The target is a bacterial antibiotic biosynthesis monooxygenase: MTGRRPVLAGLALAMLGGPAFAKEIGRVEELFPTYGLIGKMKAKPGMGPALVKILTAGAGEMPGCMAYLVAHEAKDPDAIWITELWDSKESHAASLKLPSVQEAIAKGRPMIAGFELSVETVPVIDTARN

The starting binder is a nanobody, with both chains numbered sequentially rather than by an antibody scheme: QLQLQESGPGLVKPSETLSLTCTVSGGEFLSENTWLSWIRQPPGKGLEWIGHIDYSGSTYYNPSLKNRVTISVDTSKNQFSLKLSSVTAADTAVYYCARLEFGGAGLESRGQGTLVTVSS

Computed backbone of the complex, before any changes:
Amino acid sequence: MTGRRPVLAGLALAMLGGPAFAKEIGRVEELFPTYGLIGKMKAKPGMGPALVKILTAGAGEMPGCMAYLVAHEAKDPDAIWITELWDSKESHAASLKLPSVQEAIAKGRPMIAGFELSVETVPVIDTARN
Amino acid sequence: QLQLQESGPGLVKPSETLSLTCTVSGGEFLSENTWLSWIRQPPGKGLEWIGHIDYSGSTYYNPSLKNRVTISVDTSKNQFSLKLSSVTAADTAVYYCARLEFGGAGLESRGQGTLVTVSS
């Protein structure tokens, strides 16, 4: 072990104390999710609006969740699109164990007719310059 | 880790019953958040959801297929099955089994798919 060469992380820790440096560290995690999900579920007839309320209530604080977007399909309120971005697959898996998420799942389960699409994604941040 | 594999005949005669089995391995077969589903893709068309069965044995089938579909589970073998009766050429498709764990968008594990051709 070469103790003469401190890790770069040690130098960065010595600089922690300003809002700008904390923003840079948070920006790295916030700028690049590593795991995504896109799904389309069908509610049982007429249950779409109620199901959306349950899904959004269960989307309280979920560690590692960077986006949780729930939408009705424009011409079919019972077709529900969900887009999720996470800092890791592990954070998503852990969220399924949260009491609030478990309660939402239990309440939502009887309203679901099925899932027409469910896809894992690897997010790519390339909006203009990448 | 989770693996799903479809098995069954690739050729079925018109008016007969299409029968497929899906074997789930490498992970938990069923929990109270699990749906086991069948999906198909006819040639040149999009995916069509056939139906699902949950851990409690409750089924829900695509209304366009409803009177022809039976989905069942054999927990002792970690398997679930599709029977589609009275098939026609319109039922020619790649058939996929899937296991979805509910949690918002859902986390799906899907089999490789198996082509079933309905032909004389």

The site spans helices and strands. The binder's CDR3 reaches a hydrophobic patch formed by target M41, L55, I105, I112 and F115, and hydrogen-bonds through its backbone to target E84 and S118. CDR1 forms a salt bridge with target R109, while CDR2 rests on target A113.

All structures and binding effects here are computed, not measured. Each design makes one or more swaps in the incumbent, the best binder so far.

## E108->A

Binder E108, in CDR3, rests against target S118. With alanine, the predicted interface is worse than that of the starting design, which remains the incumbent. No reliable pose emerges, so lost packing is only a possible explanation.

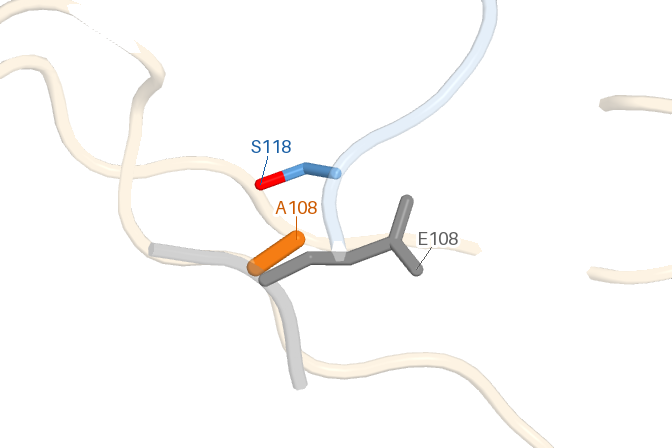
E108->A beside target S118, with the old side chain gray, the new one orange and the target blue. These views use one predicted model apiece and draw its polar contacts as dashes; the discussion ignores those that don't recur across predictions.

## F102->W

Binder F102, in CDR3, sits among target M41, L55, I105, I112 and F115. The swap is predicted to favor binding, and this design becomes the incumbent. Tryptophan keeps those partners and adds target G108 and R109, suggesting that its larger ring covers the patch more fully. The pose also shifts, rearranging contacts in other loops.

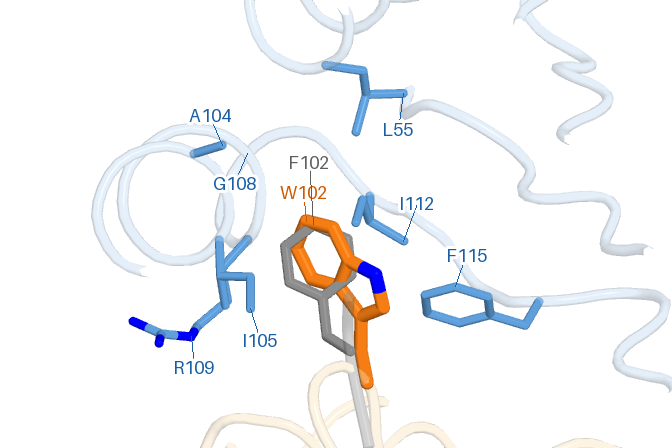
F102->W among target L55, I105, G108, R109, I112 and F115.

## W35->M + Y60->E + G104->R

In CDR1, W35 contacts target R109, I112, G114 and F115. CDR2's Y60 meets target K44, P45 and A113, and CDR3's G104 grazes target L96. With these swaps, the binder is expected to hold the target far less firmly. There is no dependable pose; removing two aromatic rings or crowding the glycine's position could be responsible.

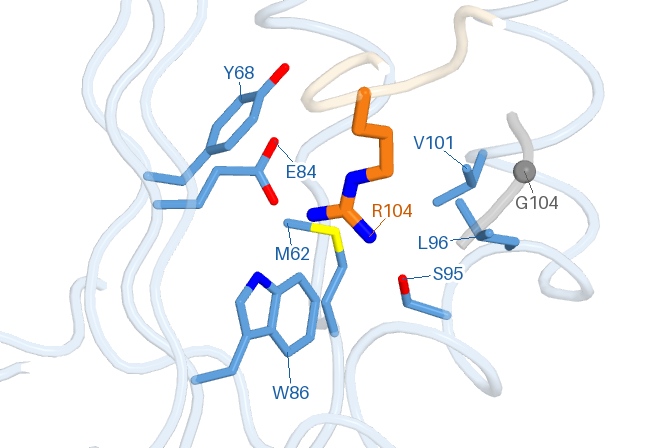
G104->R laid onto the incumbent's pose, near target M62, Y68, E84 and L96.

## T34->Y + W35->F + W102->L

CDR1's T34 has no stable target contact, while neighboring W35 adds to its packing a hydrogen bond with the backbone of target I112. Binder W102 covers the hydrophobic patch. The modelled complex binds more tightly than the incumbent, and all three swaps carry forward.

In a shifted pose, binder F35 touches target R109 and I112, binder L102 touches target I105, R109 and F115, and binder Y34 finds no steady partner. Binder N33 trades its hydrogen bond with target R109 for one with Q102. Smaller side chains may let the loops settle differently, but no single swap can be credited.

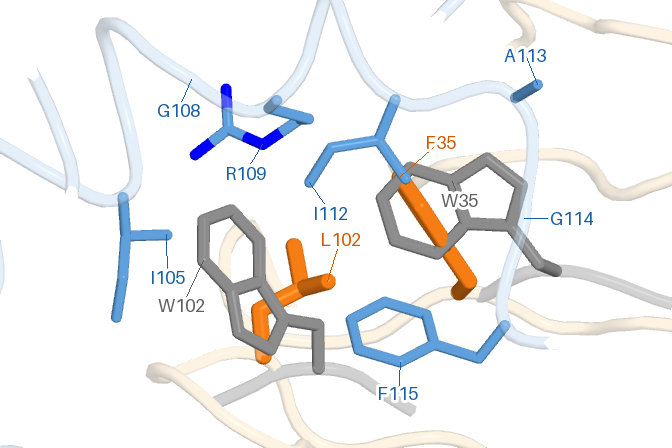
W102->L + W35->F near target I105, R109, I112 and F115.

## F35->E

Binder F35 lies against target R109 and I112. The computed interface with glutamate is far worse than the incumbent's, and no pose is well defined. Although an arginine is nearby, placing a charge against isoleucine and giving up the ring probably cost more than a salt bridge could repay.

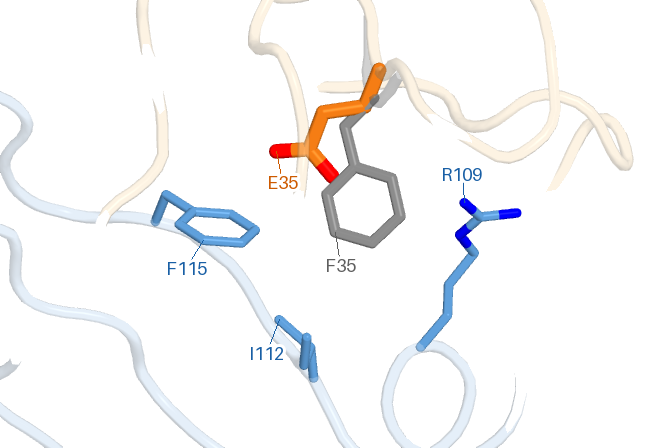
F35->E beside target R109, I112 and F115.

## L102->N + G104->P

Binder L102 contacts target I105, R109 and F115, while binder G104 skims residues including target Y68 and E84. The pair is predicted to be strongly unfavorable, and the binder's placement becomes uncertain. Asparagine puts a polar group on a greasy surface and proline restricts the backbone; either could be the cause.

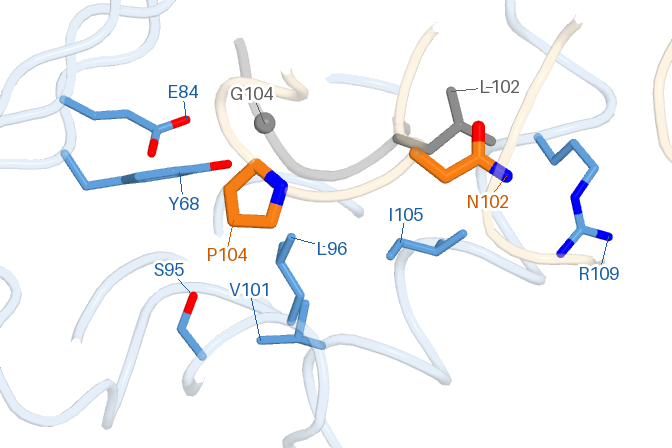
L102->N + G104->P laid onto the incumbent's pose, near target Y68, E84, I105 and R109.

## D54->Q

CDR2's D54 only brushes target R109. With glutamine, the modelled binder holds the target far less firmly. The new side chain grazes target Q102, the pose shifts, and binder N33 and H52 lose hydrogen bonds to the target. Aspartate's charge or short reach may help position the loops despite its minimal contact.

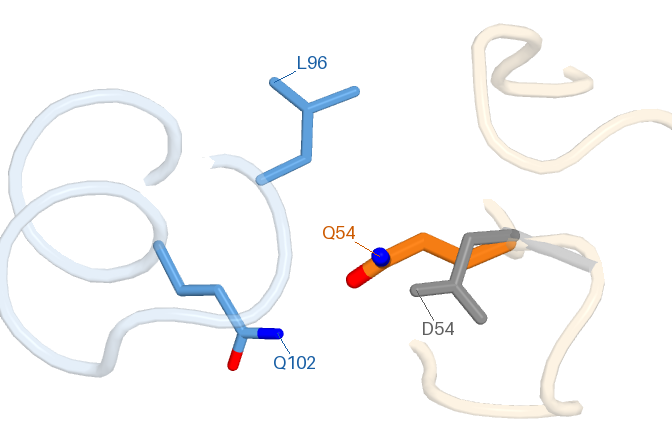
D54->Q near target L96 and Q102, with the old binder laid onto the new pose.

## Y34->V + L102->F + E108->L

Binder Y34 has no steady partner, L102 meets target I105, R109 and F115, and binder E108 now just reaches target S118. This complex is predicted to bind much less tightly than the incumbent. Yet the phenylalanine nestles into the hydrophobic patch and the new leucine engages target S118. Binder N33 and A105 each lose a hydrogen bond, but the contacts do not clearly explain so large a drop.

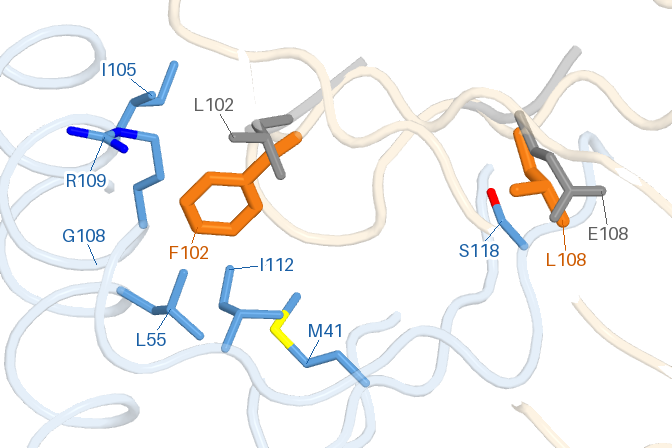
L102->F + E108->L with target M41, L55, I105, I112 and S118.

## Y60->F

Binder Y60 leans on target K44 and A113. The predicted interface is about equal to that of the incumbent, which stays. Phenylalanine keeps both contacts, suggesting that the hydroxyl adds little in this pose.

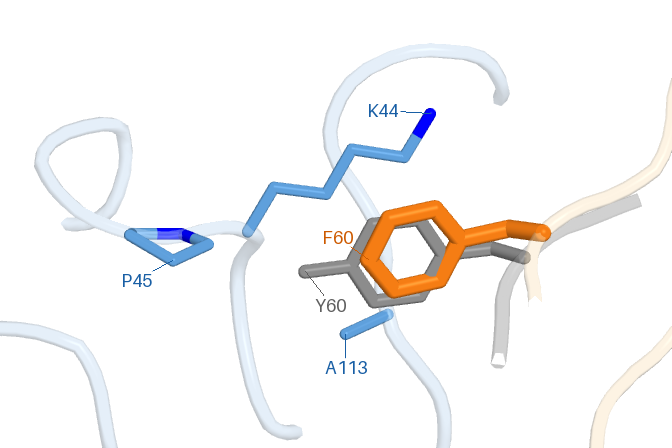
Y60->F beside target K44, P45 and A113.

## L100->V + G106->Y + L107->Y

In CDR3, L100 touches target F115. Binder G106 and L107 hydrogen-bond through their backbones to target S118, and the latter also meets target E120. The combination is computed to be strongly unfavorable and yields no trustworthy pose. Bulk in place of glycine might disrupt the backbone pairing, though the swaps' effects cannot be separated.

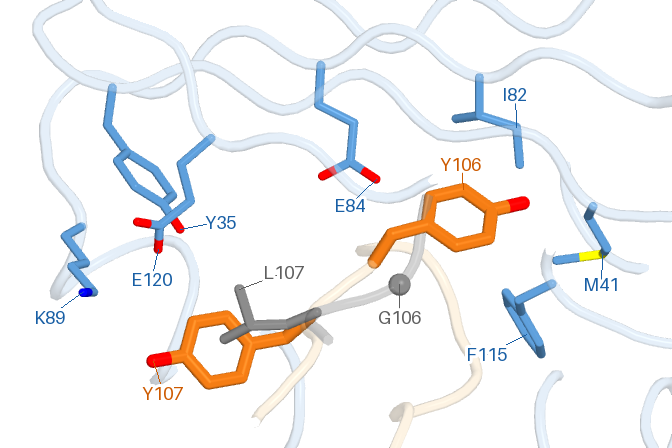
G106->Y + L107->Y among target M41, E84, K89, F115 and E120.

## G104->R

Binder G104 lightly touches target M41, L55, Y68, I82, E84 and F115. With arginine, the binder is expected to hold the target less firmly. The side chain nevertheless forms a salt bridge with target E84 and contacts M62, Y68 and V101. Burying a large charged group may cost more than these contacts return.

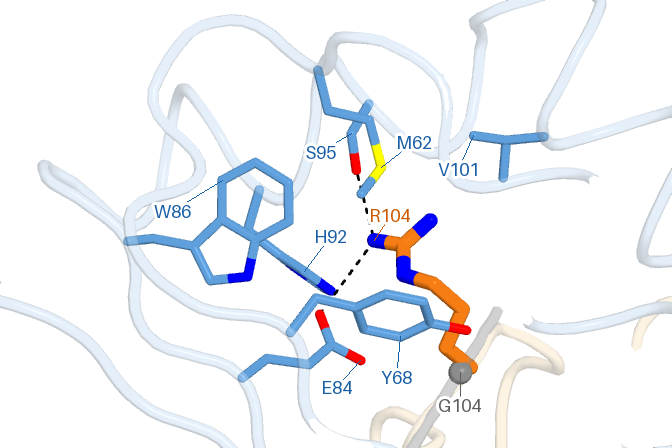
G104->R among target M62, Y68, E84 and V101.

## F35->Y + L107->Y

Binder F35 contacts target R109 and I112, and binder L107 contacts target S118 and E120. The modelled complex binds more tightly, making this design the incumbent. Binder Y35 lies over target I112, G114 and F115, while binder Y107 hydrogen-bonds to target K89 and rests against H92 and E120. A ring with a polar tip plausibly suits that more polar region better than leucine, although both swaps may contribute.

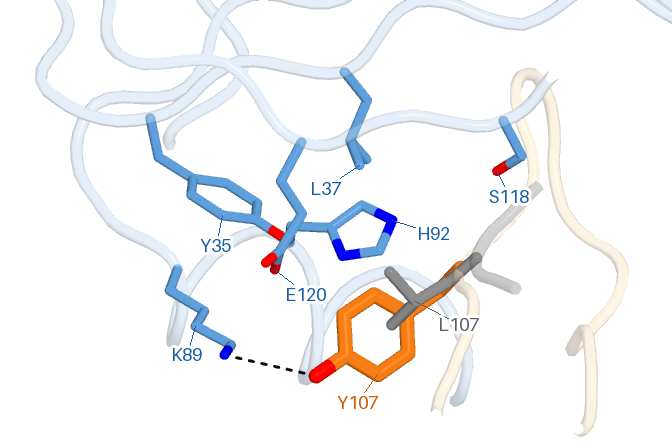
L107->Y near target K89, H92, S118 and E120.

## H52->L + Y60->Q

CDR2's H52 now touches target G114 and hydrogen-bonds to the F115 backbone. Binder Y60 spans target K42, A113, G114 and E116, hydrogen-bonding to the last. The predicted interface is far worse than the incumbent's, with no settled pose. Losing two flat, hydrogen-bonding rings probably unseats CDR2 from the strand, but their shares are unknown.

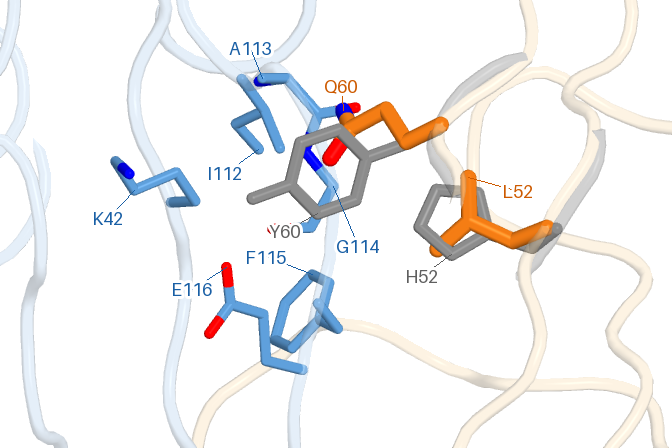
H52->L + Y60->Q laid onto the incumbent's pose, near target K42, G114, F115 and E116.

## Y35->F

Binder Y35 covers target I112, G114 and F115. Removing its hydroxyl is predicted to be unfavorable for binding. Phenylalanine retains only target I112, and binder Y60 loses its hold on target G114 and E116. This isolated swap suggests that tyrosine helps seat both loops along the strand.

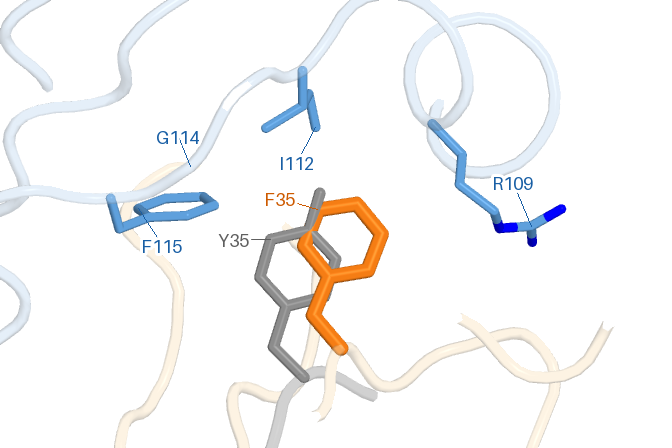
Y35->F beside target R109, I112, G114 and F115.

## Y35->F + G106->F

Binder Y35 sits on target I112, G114 and F115, and the backbone of binder G106 bonds to target S118. With both swaps, the modelled binder holds the target far less firmly. Binder F106 meets target G39 and F115 but lacks the S118 bond, which binder A105 also loses. Since Y35->F alone costs less, the added ring likely disturbs CDR3's backbone pairing.

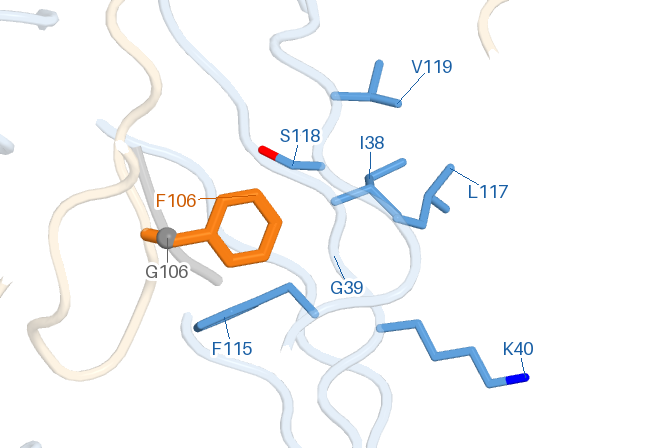
G106->F near target I38, G39, F115 and S118.

## What the predictions favor

The best design comes from F35->Y + L107->Y. It differs from the start by T34->Y + W35->Y + F102->L + L107->Y and has a confidently modelled interface that ranks far better.

Its sequence is: QLQLQESGPGLVKPSETLSLTCTVSGGEFLSENYYLSWIRQPPGKGLEWIGHIDYSGSTYYNPSLKNRVTISVDTSKNQFSLKLSSVTAADTAVYYCARLELGGAGYESRGQGTLVTVSS

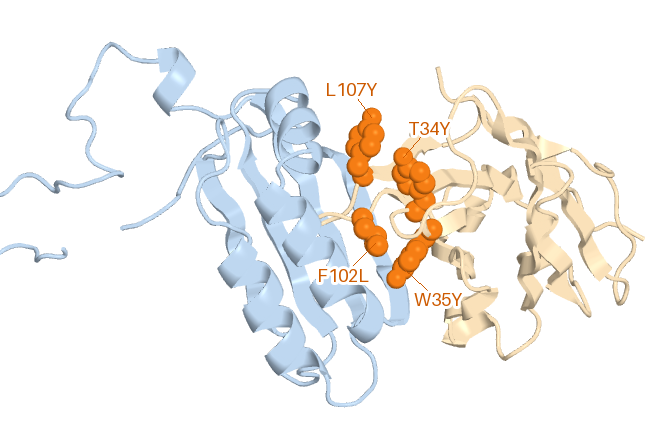
The whole final complex, with the target pale blue, the binder pale orange and side chains that differ from the start as orange spheres.

Along target I112 to E116, the predictions favor rings that can hydrogen-bond: binder Y35 and, with less direct support, H52 and Y60. The patch around target I105 and F115 suits hydrophobic side chains at binder positions 100 and 102, with the preferred size at 102 apparently depending on the surrounding swaps. Polar partners complete the site, with binder E32 and N33 engaging target R109 and binder Y107 reaching target K89.

The predictions also favor keeping binder G104, A105 and G106 small, so that CDR3's backbone can bond to target E84 and S118. They argue against bulk at those glycines, a negative charge at binder position 35, and assuming that lightly contacting residues such as binder D54 and E108 are free to change.